Shaping a minibinder against archaemetzincin

The site on archaemetzincin from Pyrobaculum aerophilum posed a problem of mixed chemistry. Nonpolar side chains on a strand and nearby helices lay among aromatic loop residues, histidines and charged groups, so a partner had to cover greasy surface while accommodating its polar neighbors.

Target sequence: MRPRITVVAPSRIKPLEIPEFTTIWQFKDIDISHFLDLARGQCRADKVVEALSNGVKSPTVYVLDCDGYYPGLNFVFGLAVPVLKTAVVFTARLVGPRFEERLVKEITHEAGHLYGLAHCANPSCVMYFSNSLLDTDRKSPYFCPKCRENLARIL

Starting 91-residue binder: SYKEKLLEKARKYAKDGKNYKEVFRLLLRAYADLNGIDEEEVFEGKPDRSMTLEEAEALYEVMEEMMKKLSPEESRKLKKELVKFLIQYFI

Here is the predicted structure of the unmutated complex.
Amino acid sequence: MRPRITVVAPSRIKPLEIPEFTTIWQFKDIDISHFLDLARGQCRADKVVEALSNGVKSPTVYVLDCDGYYPGLNFVFGLAVPVLKTAVVFTARLVGPRFEERLVKEITHEAGHLYGLAHCANPSCVMYFSNSLLDTDRKSPYFCPKCRENLARIL
Amino acid sequence: SYKEKLLEKARKYAKDGKNYKEVFRLLLRAYADLNGIDEEEVFEGKPDRSMTLEEAEALYEVMEEMMKKLSPEESRKLKKELVKFLIQYFI
Repeated sequence: MRPRITVVAPSRIKPLEIPEFTTIWQFKDIDISHFLDLARGQCRADKVVEALSNGVKSPTVYVLDCDGYYPGLNFVFGLAVPVLKTAVVFTARLVGPRFEERLVKEITHEAGHLYGLAHCANPSCVMYFSNSLLDTDRKSPYFCPKCRENLARIL
Repeated sequence: SYKEKLLEKARKYAKDGKNYKEVFRLLLRAYADLNGIDEEEVFEGKPDRSMTLEEAEALYEVMEEMMKKLSPEESRKLKKELVKFLIQYFI
């Protein structure tokens, strides 16, 4: 049985099939201006998760139309904070013909963290840490056998 | 359970914390002590071990207990510090 997540996304986004999860889609157009670091033109990922985690009771991935970062990194595709049951995926660097595939992979990656999975060294696994969009495009939307086994032990 | 062991150590250490910085430091000391890790390695950033979800959840729950002794403003600061600490394991 696939674990459950909630995805909260901008209304412009259609529900997508997330192969590894039973997904509940909700739609909300969140004003990102409160999260912008104006000098960088980016949203601070930890501040986003902190603010959006208020009232979250089950694993939830927010999708935001912003370019995200975390101090020490030039950008991040997302951030999960499992103790808050909340993650964010940033769409700004995912745009293009493969947008939906990229979004599915990034949602799956952050949701895996919410269920306790760590990064994976296998560059074909969705839990592989993507340093670039090429890394995201190369990995599959699935957990590798080892990560799937680890998830089964957690569940 | 691990959570109960962490709570016991955290109560022992953190009872003397008077502000969010002291409580945060004492909480991390309890974590370091329980796991046999040098406290300074924990505070200097990315420790040489991964953190399980069970460990992260235990730290957060202990933090919530300790927040009962702090003002709302100090509690908010403590939460931000612990979340910042935990993020390094999942980013």

All structures and binding outcomes here were computed by a predictive model, and none was measured experimentally. Each variant was compared with its parent sequence, the best design up to that point.

Variant 1. K84Q+L86Y+I87Y+F90E altered the binder's C-terminal end. Lys84 had grazed target Tyr70, Leu86 had touched target Val83, Ile87 had covered target Tyr70, Leu79 and Val81, and Phe90 had rested on target Pro82. Predicted binding was far weaker. The binder could not be placed reliably. Added bulk or charge may have disrupted nonpolar packing, but no single mutation could be blamed.

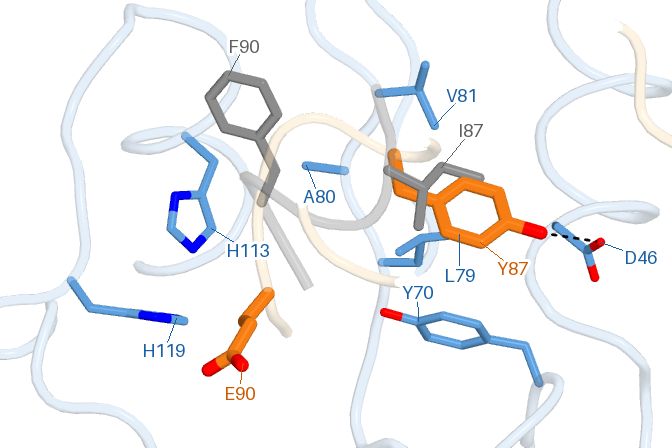
I87Y and F90E near target Tyr70, Leu79 and Val81, with old side chains gray, new ones orange and target residues blue. The close-ups each come from a single predicted structure, whose polar contacts are dashed; only those that persist from model to model count as bonds in the text.

Variant 2. S50Q lengthened a binder loop serine that had no consistent contact with the target. Predicted binding was essentially unchanged, and the parent sequence stayed. The glutamine only brushed target Ala118, while binder Ile91 lost contact with target Leu73.

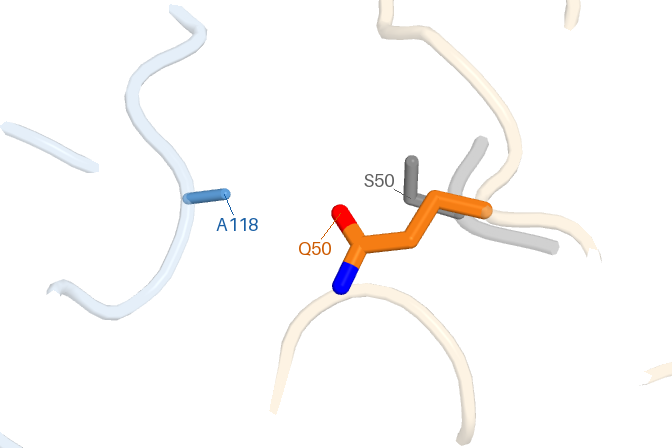
S50Q beside target Ala118.

Variant 3. F90L replaced the binder's aromatic ring on target Pro82 with a branched aliphatic group. The result was weaker predicted binding. Leucine reached both Val81 and Pro82 of the target, but binder Lys80 left target Glu50. A broad, flat ring probably suited this surface better.

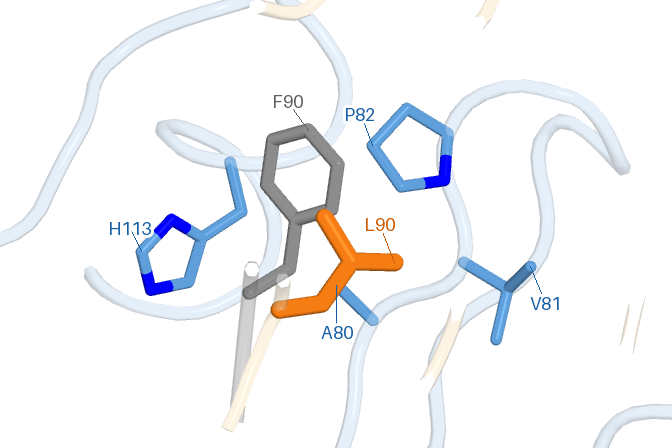
F90L with target Ala80, Val81, Pro82 and His113.

Variant 4. L53Q+Y60F+I87H+I91D changed residues across the interface. In the binder's fourth helix, Leu53 had met target Pro82 and Gly116, and Tyr60 had met target Val83 and Leu84. Binder Ile87 and Ile91 had shared target Tyr70 and Leu79. Binding was predicted to be far weaker, and no dependable pose emerged. Making three hydrophobic contact residues polar was a plausible cause, though their effects could not be separated.

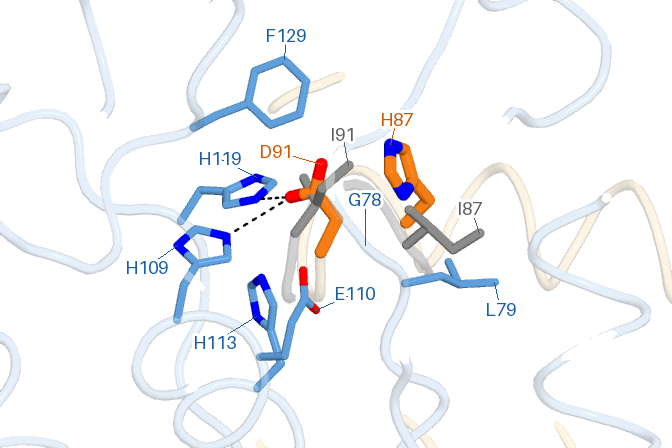
I91D and I87H near target Leu79, His109, Glu110 and His113, with the old binder laid onto the new pose.

Variant 5. Y60E put a carboxylate in place of the binder tyrosine that lay against target Val83 and Leu84. This alone made predicted binding far weaker and left the binder's placement uncertain. Glutamate is costly to strip of water and was probably a poor substitute for a ring on this nonpolar patch.

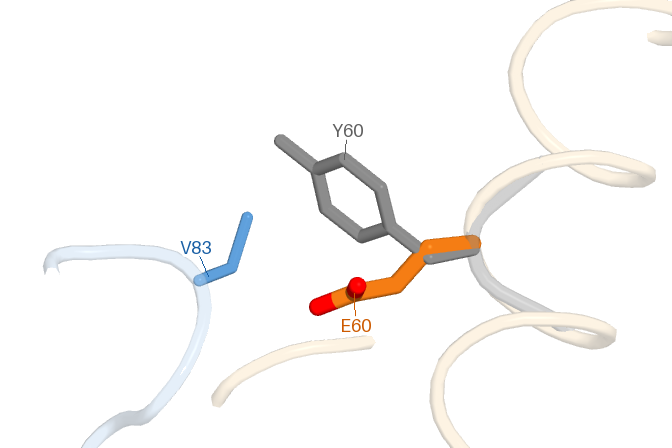
Y60E near target Val83, with the old binder laid onto the new pose.

Variant 6. I87A shortened the isoleucine in the binder's fifth helix that contacted target Tyr70, Leu79 and Val81. Predicted binding became far stronger, and this variant became the parent sequence. Alanine kept only the Leu79 contact, but its neighbors rearranged. Binder Lys79 met target Glu50, and binder Lys84 met target Asp46 while approaching the like-charged target Arg44. Binder Lys80, Leu86 and Ile91 each lost some packing. The small methyl group may have let the helix settle more comfortably against the target's strand.

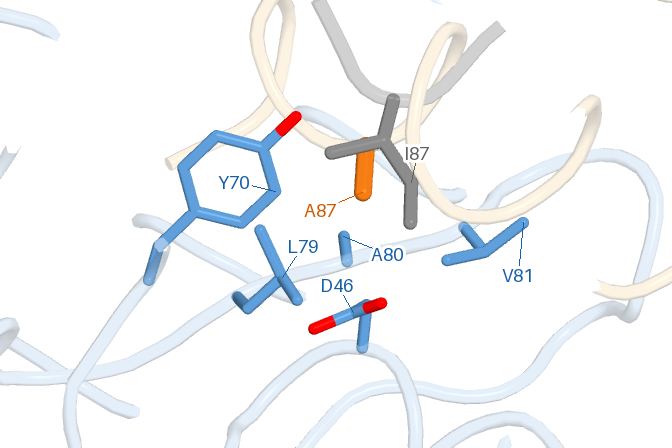
I87A with target Tyr70, Leu79, Ala80 and Val81.

Variant 7. K80Y exchanged a binder lysine, now in a salt bridge with target Glu50, for an aromatic residue. Predicted binding weakened. The tyrosine hydrogen-bonded to target Arg44 and leaned on target Lys47, while binder Lys84 lost target Asp46 and Pro71. The ring's bulk, or the loss of a polar partner for Glu50, may have outweighed the new contacts.

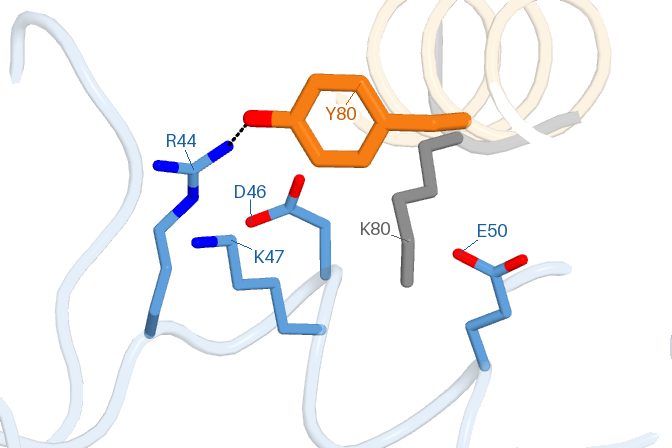
K80Y among target Arg44, Asp46, Lys47 and Glu50.

Variant 8. S50Q was tried in the Ala87 background, where binder Ser50 lightly touched target Ala118. There was little change in predicted binding, and the mutation was not kept. Glutamine lay against Ala118 and hydrogen-bonded to the backbone of target His119, but binder Leu53 lost target Pro82, perhaps offsetting the gain.

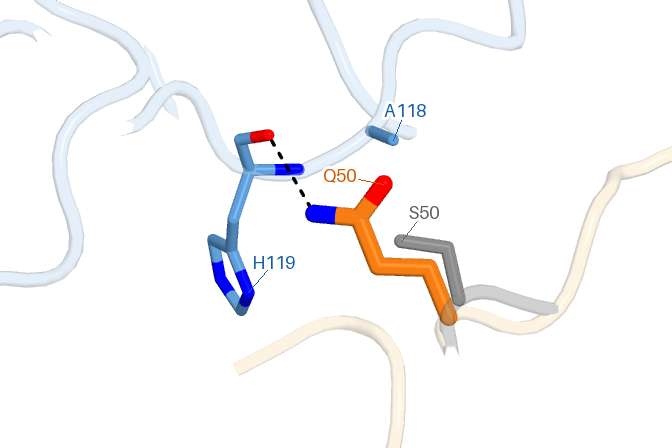
S50Q beside target Ala118 and His119.

Variant 9. I91L moved the branch point of the binder's last side chain. Isoleucine had nestled among target Tyr70, Val76, Leu79 and Phe129, with its backbone hydrogen-bonded to target His109 and His119. The variant was predicted to bind more weakly. Leucine lost Val76, although it added a backbone hydrogen bond to target His113 and contacts formed elsewhere. Shape, beyond hydrophobicity alone, seemed to matter in this pocket.

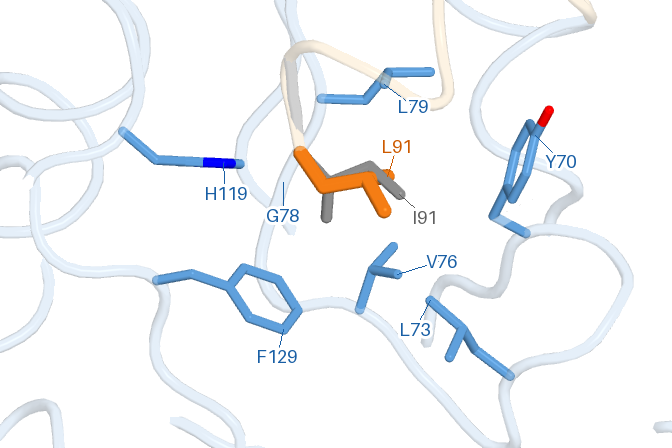
I91L among target Tyr70, Val76, Leu79 and Phe129.

Variant 10. P47S+S50Q+K80S+V83I combined loop and helix mutations. In the binder, Pro47 had made no lasting contact, Ser50 had grazed target Ala118, Lys80 had paired with target Glu50, and Val83 had touched target Val81 and Leu84. Predicted binding was slightly stronger, and all four were carried forward. Ser47 remained without a steady partner, Gln50 hydrogen-bonded to the target's His119 backbone, and Ser80 hydrogen-bonded to target Glu50. Binder Ile83 also reached Glu50, which binder Lys79 left. This comparison could not assign the gain to any one mutation.

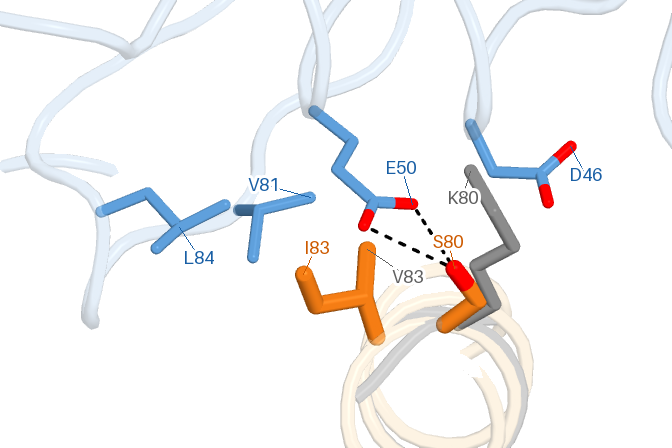
V83I and K80S with target Asp46, Glu50, Val81 and Leu84.

Variant 11. E64Q neutralized a glutamate in the binder's fourth helix that had no regular target partner. Predicted binding held level, so Glu64 was retained. Glutamine found no partner either, which likely explained the indifference, although binder Leu86 regained target Val83.

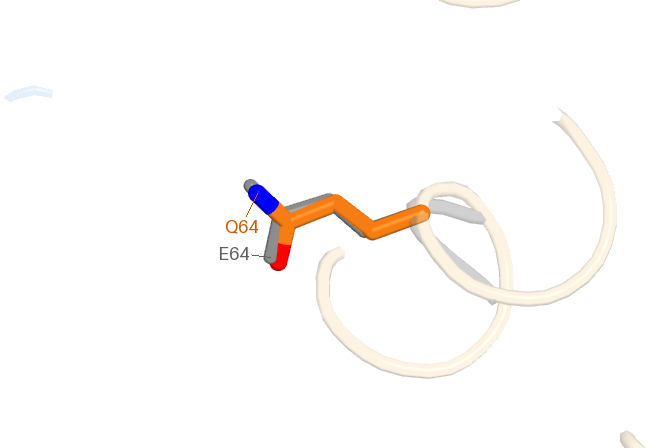
E64Q, with no target residue close enough to be drawn.

Variant 12. I83V removed one carbon from the binder isoleucine resting on target Glu50, Val81 and Leu84. Slightly stronger predicted binding made this the parent sequence. Valine kept the same partners, and binder Gln50 settled against target Ala118. The extra carbon thus appeared unnecessary, suggesting that the gain in variant 10 came from among its other mutations.

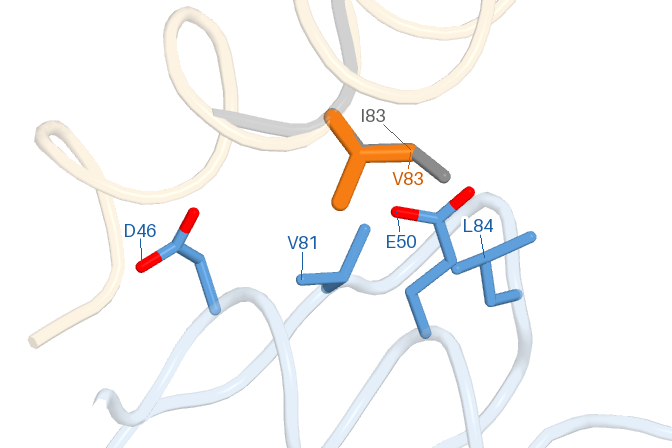
I83V with target Glu50, Val81 and Leu84.

Variant 13. F90W enlarged the binder ring that lay on target Ala80, Pro82 and His113. Predicted binding was about the same, and phenylalanine stayed. Tryptophan preserved those contacts and the backbone-to-backbone hydrogen bond with Ala80, consistent with a position that accepted either aromatic ring.

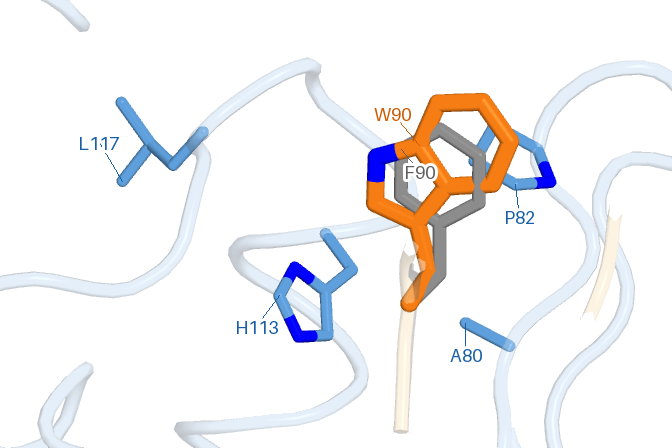
F90W with target Ala80, Pro82, His113 and Leu117.

Variant 14. Q50V swapped the binder glutamine on target Ala118 for a shorter, nonpolar residue. Predicted binding was neither clearly stronger nor weaker, leaving the parent sequence in place. Valine only skimmed Ala118, and some packing shifted elsewhere. As the S50Q variants had suggested, this position seemed to contribute little.

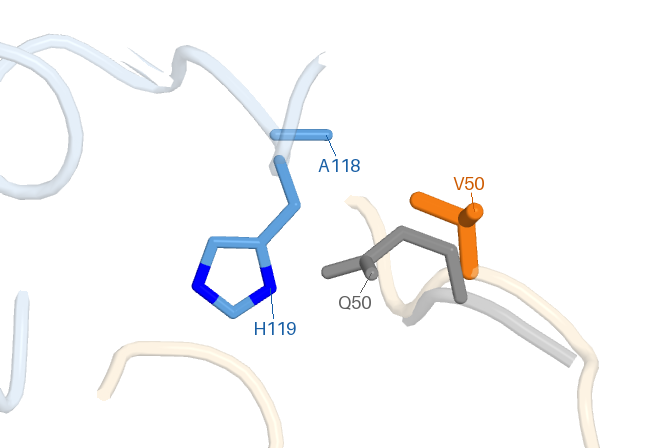
Q50V beside target Ala118 and His119.

The best design was variant 12, which carried P47S+S50Q+K80S+I87A relative to the start. Its predicted binding was far stronger than the starting binder's, and its interface was modelled with confidence.

Final sequence: SYKEKLLEKARKYAKDGKNYKEVFRLLLRAYADLNGIDEEEVFEGKSDRQMTLEEAEALYEVMEEMMKKLSPEESRKLKSELVKFLAQYFI

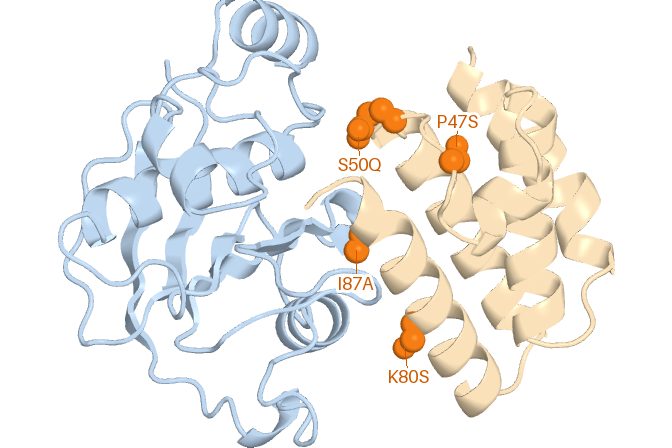
The whole final complex, with the target pale blue, the binder pale orange and side chains that differ from the start as orange spheres.

Overall, the predictions favored a small side chain at binder position 87, with alanine against target Leu79, supported by larger hydrophobic residues. These were Tyr60 on target Val83 and Leu84, an aromatic ring at position 90 over target Pro82, and Ile91 among target Tyr70, Val76, Leu79 and Phe129. The binder's terminal backbone added hydrogen bonds to target Ala80 and the histidines. Valine was slightly preferred to isoleucine at binder position 83, and serine or lysine at position 80 could engage target Glu50. Binder Leu53 and Lys84 also made contacts but were never tested alone, while positions 50 and 64 tolerated the changes tried. The predictions disfavored glutamate at 60, tyrosine at 80, leucine at 90 or 91, and making several hydrophobic contacts polar at once.